Scientist: The target is a DUF952 domain-containing protein from Chloroflexota: MIYHITTRAEWEGQAGAAEYAPSAYETEGFIHCCDRHQLETVGNRYFPGRKDLVALAILPTKLESETRYERSGDERFPHIYGPINKGAISTATGVQCNADGLFDGAFAEL

The starting minibinder is: RSLENLSPAERRRRAERLRRRARRRRRRLFKARLREFKRLARAVPDPAKRRYILRLLKAMEGEDDHEPFHQFFDSILQLIEQ

In silico complex, binder last:
């Protein structure tokens, strides 16, 4: 299982589409994902203070687009090179930071 | 010498050089945006919020590759405007 963090607005704005891609995909050429153990670090690093996030749980074996693990800093992260077919998305879970703007424990139910 | 006459190994090395150059340009753009946001953060009236945002900006400044930096700056902007 790999995860993509997006906003509720972007997720719900594509509810009628067969595939999902964040708006940044058009300029970056791939979709940023992470492993489960990387979720709190990603949330705290790139989404501090956000209360409008959705975590997409993605089954790589059902993805139609290619996945590559690529280095970023001292870690490797899964990147999806193409849109995400909705059939590969297992769950979409609302996530928000705590009162301090951090995501410690925010992904415990995933 | 034209690109068509490069060996496969030379083509790979050239591609790696171009990728490194692109990464350096992206890093420079990121640092310019970081300086801009530090100025905006210093104008935040609430001292606790100001200190928190400046700490986030400092932590991000030390990163080597900032692939999702647009999302980071969108998040910071929302904190500033709250």
């Amino acid at each position: 299982m790999i995860y993509h963090i997006t906003t509720r607005a972007e997720w719900e704005g594509q509810a009628g589409a067969a595939e999902y891609a964040p708006s940044a995909y058009e300029t970056e050429g791939f979709i940023h994902c992470c492993d489960r153990h990387q979720l709190e670090t990603v949330g705290n690093r790139y989404f501090p203070g956000r209360k409008d996030l959705v975590a997409l749980a993605i089954l790589p074996t059902k993805l139609e687009s290619e996945t590559r693990y690529e280095r970023s800093g001292d870690e490797r992260f899964p990147h999806i090179y193409g849109p995400i077919n909705k059939g590969a998305i297992s769950t979409a879970t609302g996530v928000q930071c705590n009162a301090d703007g951090l995501f410690d424990g925010a992904f415990a139910e995933l | 010498r034209s690109l068509e006459n490069l060996s496969p190994a030379e083509r790979r090395r050239r591609a790696e050089r171009l990728r490194r150059r692109a990464r350096r340009r992206r890093r420079r753009l990121f640092k310019a945006r970081l300086r801009e946001f530090k100025r905006l953060a210093r104008a935040v009236p609430d001292p606790a919020k100001r200190r928190y945002i400046l700490r986030l900006l400092k932590a991000m400044e030390g990163e080597d590759d900032h692939e999702p930096f647009h999302q980071f700056f969108d998040s910071i902007l929302q904190l500033i405007e709250q």

Colleague: All structures and binding effects here are computed, not measured.

Scientist: What does R12A+Q78N do? Binder Arg12 has no steady target contact, and Gln78 rests against the target's Arg50.

Colleague: Predicted affinity rises, and this becomes the working design. Ala12 makes no steady contact either, and the shorter Asn78 still meets Arg50, so the contacts don't explain the gain.

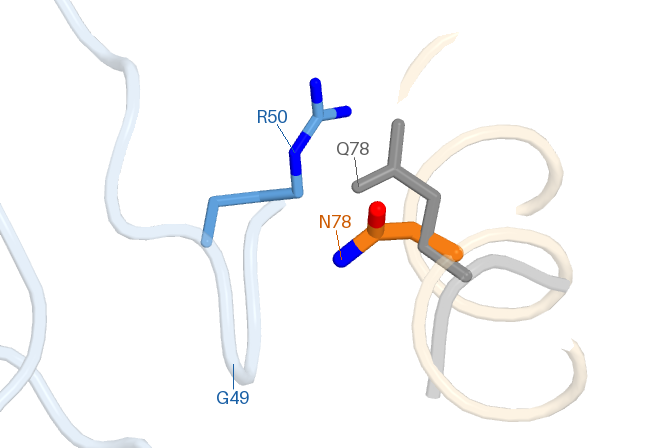
Q78N near target Gly49 and Arg50, with the old side chain gray, the new one orange and target residues blue. Here and below, any dashes link polar atoms that lie close in one sampled model; the text follows the consensus of the predictions, so the two can differ.

Scientist: And Y52H+L79F? Binder Tyr52 grazes target Pro48, Asp100 and Gly101, while Leu79 brushes Pro48 and Gly49.

Colleague: Predicted affinity falls sharply, and we keep the working design. No reliable binding mode emerges, and either mutation could be responsible.

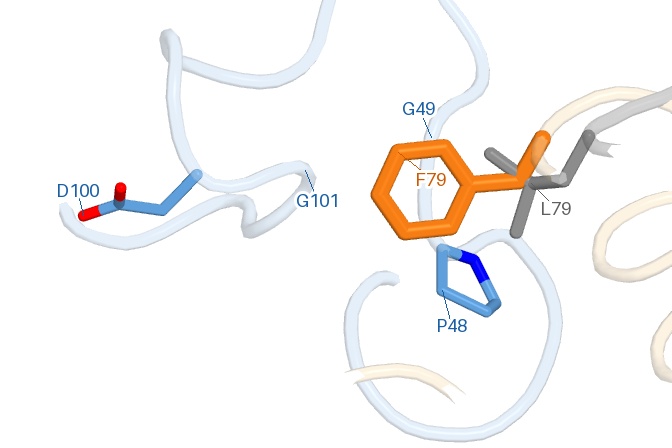
L79F with target Pro48, Gly49, Asp100 and Gly101.

Scientist: Phe72, in the binder's third helix, lies against target Tyr46. What about F72Y?

Colleague: It is predicted to be strongly deleterious, so Phe72 stays. The mutant has no convincing placement on the target. Perhaps this nonpolar contact cannot accommodate an added hydroxyl.

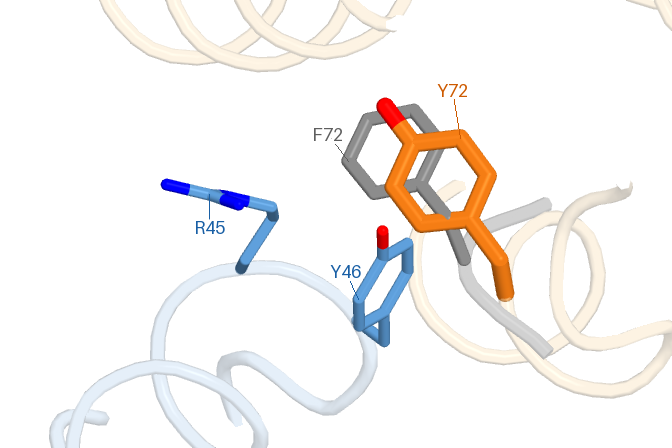
F72Y with target Arg45 and Tyr46.

Scientist: How about L79F+Q82H? Binder Leu79 and the terminal Gln82 both skim the target's loop around Gly49.

Colleague: It underperforms badly in silico and is dropped. Again the binding mode is uncertain. Both mutants containing Phe79 suffer, hinting that the ring is too bulky, but it never appears alone.

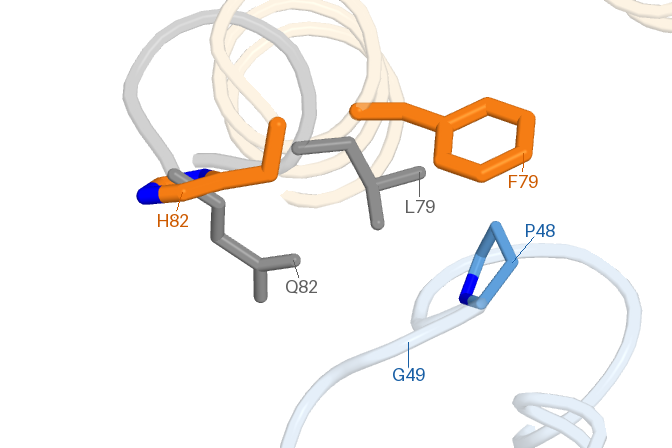
L79F+Q82H with target Pro48 and Gly49.

Scientist: E63H+E67V changes the binder loop before helix 3. Glu63 forms a salt bridge with target Arg45. Glu67 touches and hydrogen-bonds to target His32, and has a backbone hydrogen bond to Tyr46.

Colleague: Predicted affinity decreases, so both glutamates stay. There is no dependable complex to inspect, though losing two carboxylates with polar partners is a plausible cause.

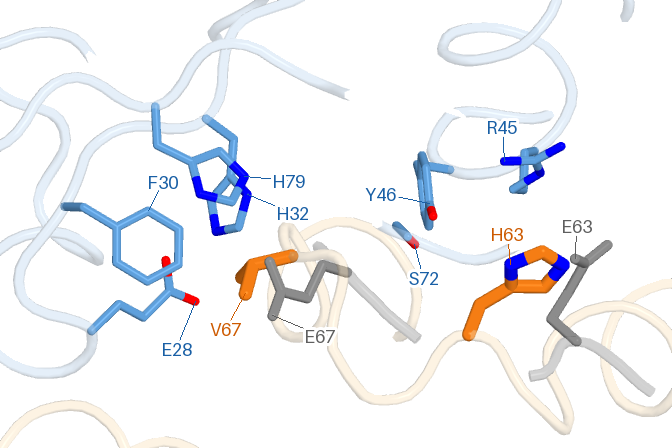
E63H+E67V with target residues including His32, Arg45 and Tyr46.

Scientist: What if F72S replaces the binder ring that sits against target Tyr46?

Colleague: That is expected to reduce affinity greatly, and it isn't kept. No trustworthy arrangement appears. Serine removes the ring and tyrosine adds a polar group to it, so this site seems to favor a large, wholly nonpolar side chain.

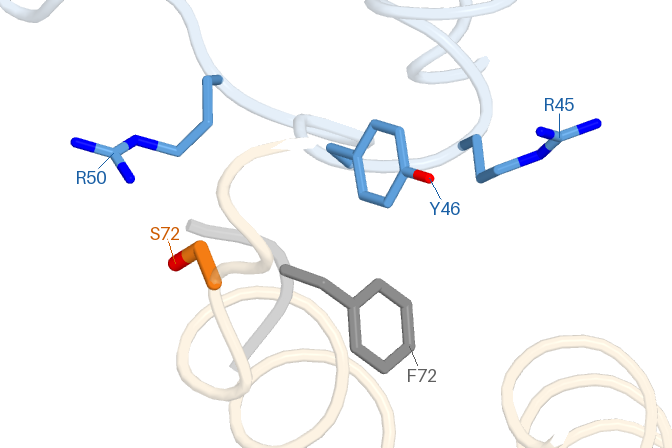
F72S with target Arg45, Tyr46 and Arg50.

Scientist: And S75I? Ser75, in binder helix 3, hydrogen-bonds to the backbone of target Tyr46 and touches Phe47 and Arg50.

Colleague: Predicted affinity falls, and serine stays. The binder docks differently, with Ile75 against target Pro48, Gly101 and Leu102. Isoleucine is bulkier and has no hydroxyl for that hydrogen bond, which probably disfavors the original arrangement.

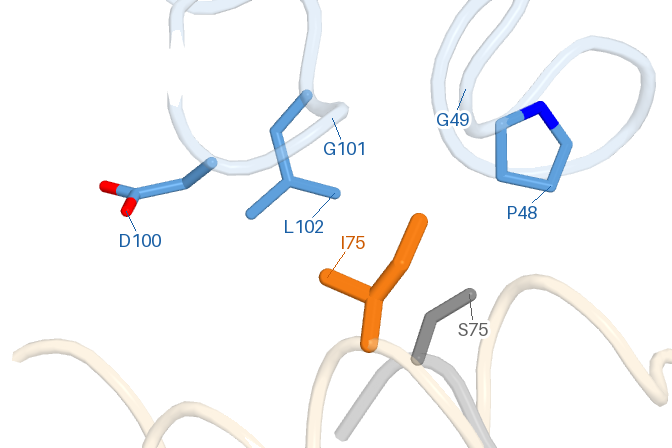
S75I with target Pro48, Gly101 and Leu102, the old binder overlaid on the new pose.

Scientist: What about Y52F, in binder helix 2? The tyrosine makes only glancing contact with target Pro48, Asp100 and Gly101.

Colleague: Predicted affinity increases substantially, making this the working design. Phe52 settles against target Gly101 and Leu102, and binder Leu79 now packs against Gly49. Without its hydroxyl, the ring likely suits this nonpolar patch better.

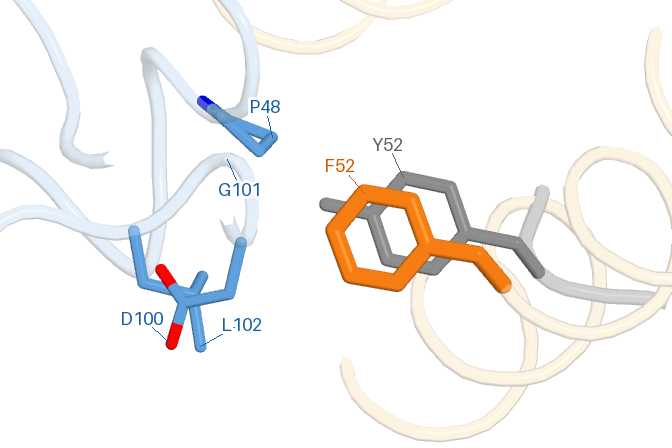
Y52F with target Pro48, Asp100, Gly101 and Leu102.

Scientist: Then F52W+D65N? Binder Phe52 rests on target Gly101 and Leu102, and Asp65, in the loop, hydrogen-bonds to target Ser72.

Colleague: This one underperforms in silico and is set aside. Trp52 keeps Gly101 but loses Leu102, and Asn65 only grazes Ser72. Binder Ser75 and Leu79 also lose contact with target Pro48 and Gly49, respectively. An oversized ring or the lost hydrogen bond could be responsible.

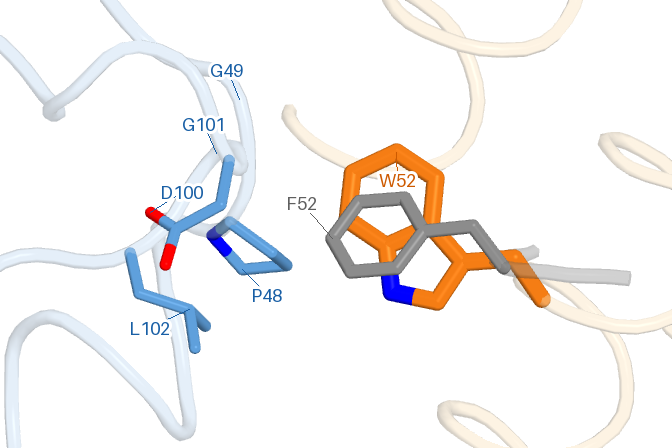
F52W with target residues including Pro48, Gly101 and Leu102.

Scientist: H70P+D74E alters binder helix 3, where His70 just reaches target Glu28 and Asp74 just reaches Arg50. How does it fare?

Colleague: It is expected to enhance affinity and becomes the working design. Pro70 packs against Glu28, while Glu74 still only brushes Arg50. Binder Arg26 gains target Phe30, and Asp65 forms a backbone hydrogen bond with Gly73, although Phe52 leaves Gly101 and Glu67 leaves His32 and Tyr46. Proline often suits the start of a helix and may steady the preceding loop, but the two effects can't be separated.

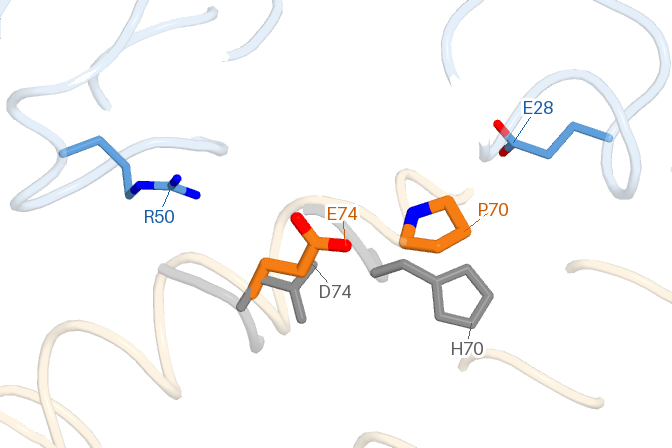
H70P+D74E with target Glu28 and Arg50.

Scientist: What does E63H+E67V do on this background? Binder Glu63 still pairs with target Arg45, while Glu67 now touches Phe30 and has a backbone hydrogen bond to Ser72.

Colleague: Predicted affinity falls steeply, so the pair is discarded. His63 touches Arg45 without a salt bridge, and Val67's backbone bonds to His32 instead. Binder Glu74 gains a salt bridge with Arg50, but the new Arg26 and Asp65 interactions vanish, suggesting a disturbed fit.

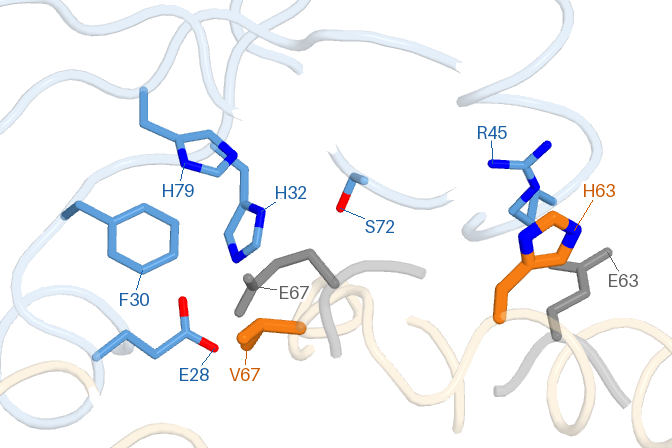
E63H+E67V with target residues including Phe30, His32, Arg45 and Ser72.

Scientist: And D65E+Q71E? Binder Asp65 touches and backbone-bonds to target Gly73, near the target's Asp74. Binder Gln71 lies against Phe47.

Colleague: It is predicted to be deleterious and isn't retained. Glu65 keeps the backbone bond but loses the packing, and binder His66 leaves target Ser72 and Gly73. Glu71 keeps Phe47 but puts a negative charge near target Glu28, so repulsion may contribute.

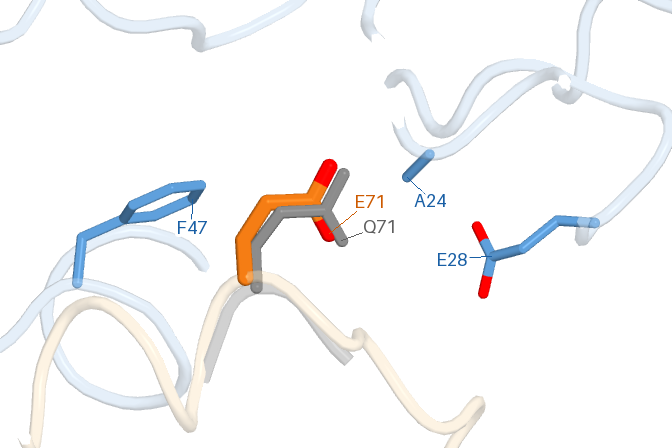
Q71E with target Ala24, Glu28 and Phe47.

Scientist: Phe69, in the binder loop, contacts target His32, Tyr46 and Phe47. What happens with F69I?

Colleague: It is predicted to be neutral, and the working design keeps Phe69. Ile69 holds His32 and Tyr46 but loses Phe47, while binder Glu67 regains His32 and Tyr46. A nonaromatic hydrophobic residue seems adequate, perhaps because the loop adjusts.

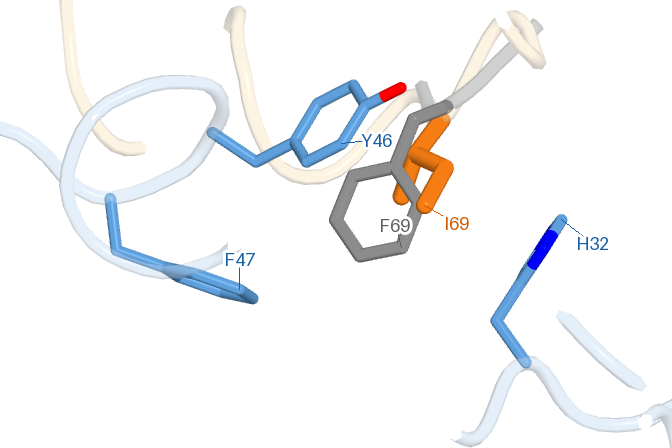
F69I with target His32, Tyr46 and Phe47.

Scientist: How about E67V+Q71M? Binder Glu67 meets target Phe30 and Ser72, and Gln71 meets Phe47.

Colleague: Predicted affinity decreases markedly, so neither is adopted. The binder shifts, Val67 moves to target His32 and Tyr46, and Met71 adds Thr7 alongside Phe47. Binder Asp65 loses its bond to Gly73, and the new contacts apparently don't compensate for the displaced loop.

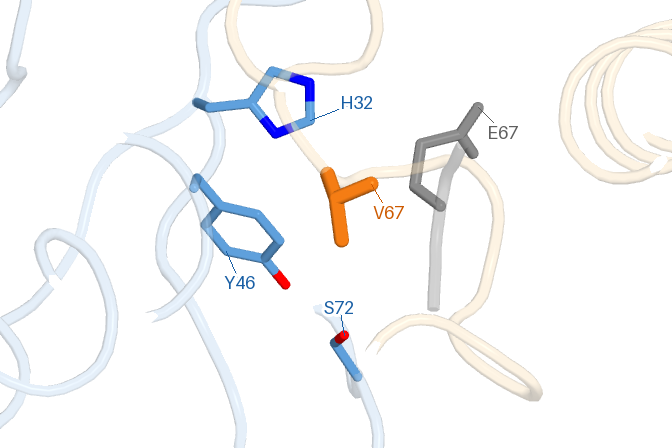
E67V with target His32, Tyr46 and Ser72, the old binder overlaid on the new pose.

Scientist: And E67V alone, at that same contact with target Phe30 and Ser72?

Colleague: It underperforms heavily in silico, and Glu67 stays. The binder shifts, Val67 merely brushes target Glu28 and His32, and binder Arg26 and Asp65 lose their hold on Phe30 and Gly73. Valine alone thus suffices for a large predicted loss, possibly because the loop needs a long, flexible, polar residue here.

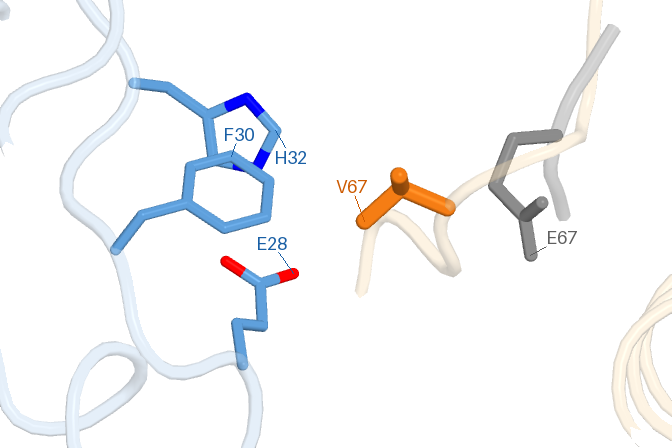
E67V with target Glu28, Phe30 and His32, the old binder overlaid on the new pose.

Scientist: E16F+R26L is in binder helix 1. Glu16 forms a salt bridge with target Arg68, and Arg26 lies against Glu28 and Phe30. What follows?

Colleague: The pair is expected to reduce affinity severely and is left behind. Phe16 has no steady contact, and Leu26 only skims target Thr27, though binder Arg23 picks up Phe30. Long charged side chains probably suit this partly charged surface better, but their individual shares are unknown.

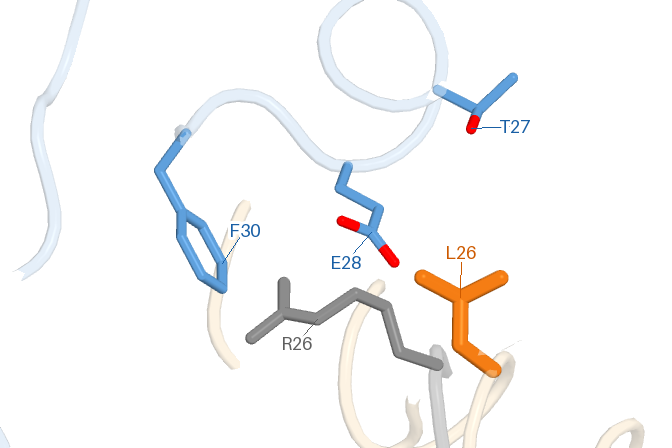
R26L with target Thr27, Glu28 and Phe30.

Scientist: What about E63H alone, at the binder's salt bridge with target Arg45?

Colleague: Predicted affinity falls, so Glu63 remains. His63 still touches Arg45, and binder His66 gains a hydrogen bond to it. Neither supplies a negative charge, which is likely what matters.

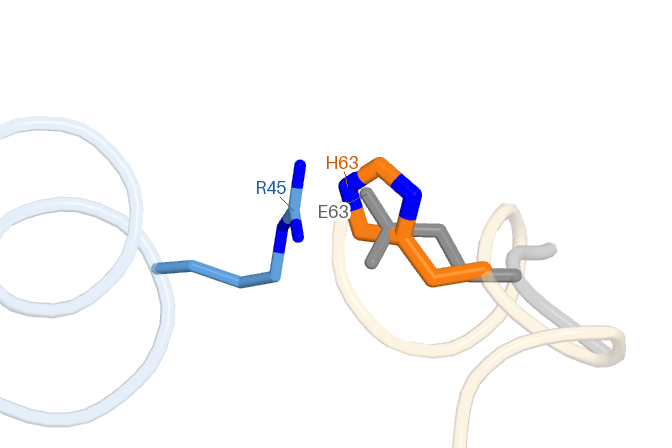
E63H with target Arg45.

Scientist: And R19N? Arg19, in binder helix 1, rests on target Tyr81 and sits close to the similarly charged Arg68.

Colleague: It is predicted to be deleterious, and we keep arginine. Asn19 makes no steady contact, while binder Arg26 loses Phe30 and Pro70 loses Glu28. Reaching Tyr81 seems to be worth more than relieving the repulsion.

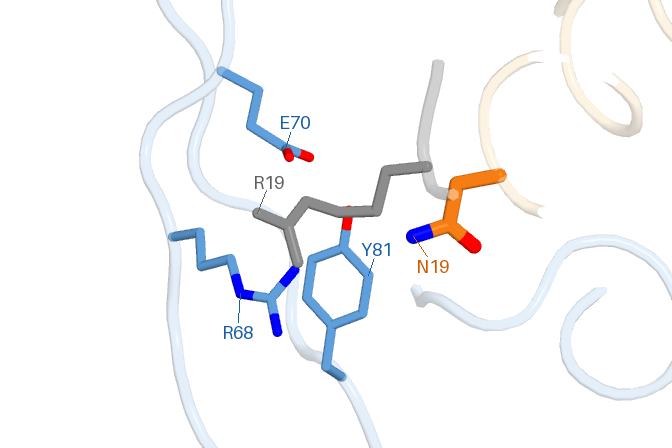
R19N with target Arg68, Glu70 and Tyr81.

Scientist: What does E67Y+P70G do? Binder Glu67 contacts target Phe30 and Ser72, and Pro70 sits against Glu28.

Colleague: Predicted affinity decreases, and the working design stands. Tyr67 only grazes target Tyr46, Gly70 has no steady contact, and binder Arg26 and Asp65 again lose Phe30 and Gly73. Either the lost glutamate or glycine's flexibility could unsettle the loop.

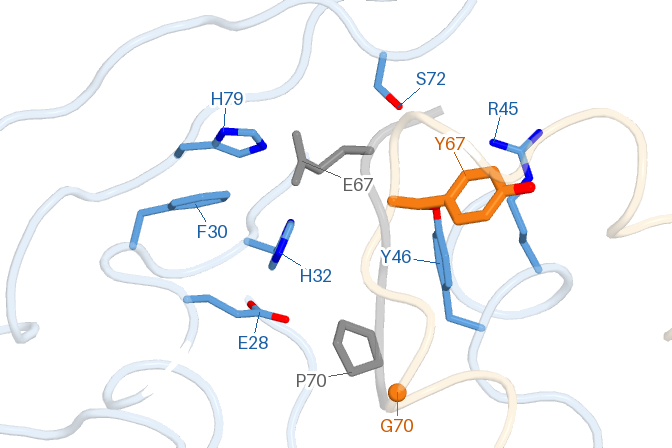
E67Y+P70G with target residues including Glu28, Phe30, Tyr46 and Ser72.

Scientist: Which design comes out best overall?

Colleague: The one carrying R12A+Y52F+H70P+D74E+Q78N. It far outperforms the start in silico, with a confidently modelled interface. Its sequence is: RSLENLSPAERARRAERLRRRARRRRRRLFKARLREFKRLARAVPDPAKRRFILRLLKAMEGEDDHEPFPQFFESILNLIEQ

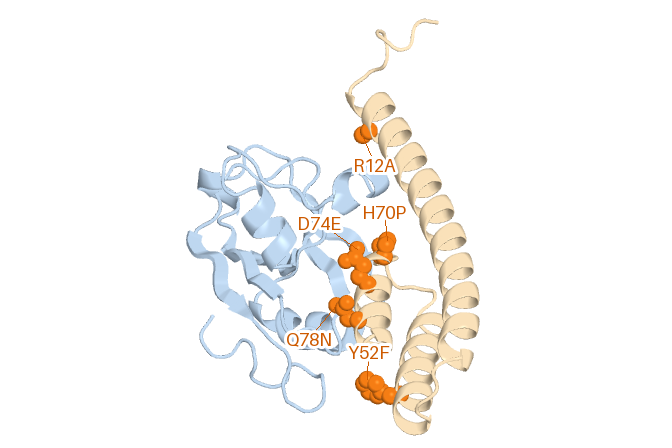
The final complex, with the target pale blue, the binder pale orange and side chains that differ from the start as orange spheres.

Scientist: So what does this target want from a binder?

Colleague: The predictions favor nonpolar packing around the target's Tyr46, Phe47 and Pro48. On the binder, that means phenylalanine at 72 and phenylalanine or isoleucine at 69, with Leu56 and Met60 alongside, though those two are untested. Phenylalanine is preferred to tyrosine at 52, near target Leu102, and small, polar Ser75 bonds to the Tyr46 backbone.

Around that core, they favor binder Glu63 opposite target Arg45, Glu67 by Phe30 and Ser72, and Arg19 on Tyr81. Support for binder Glu16, Arg26 and Pro70 comes only from paired mutations.

They disfavor hydroxyl-bearing residues at binder position 72, isoleucine at 75, valine at 67, and giving up the charge at 63 or the reach at 19. Less certainly, they argue against phenylalanine at 79 and an acidic residue at 71, beside the target's Glu28.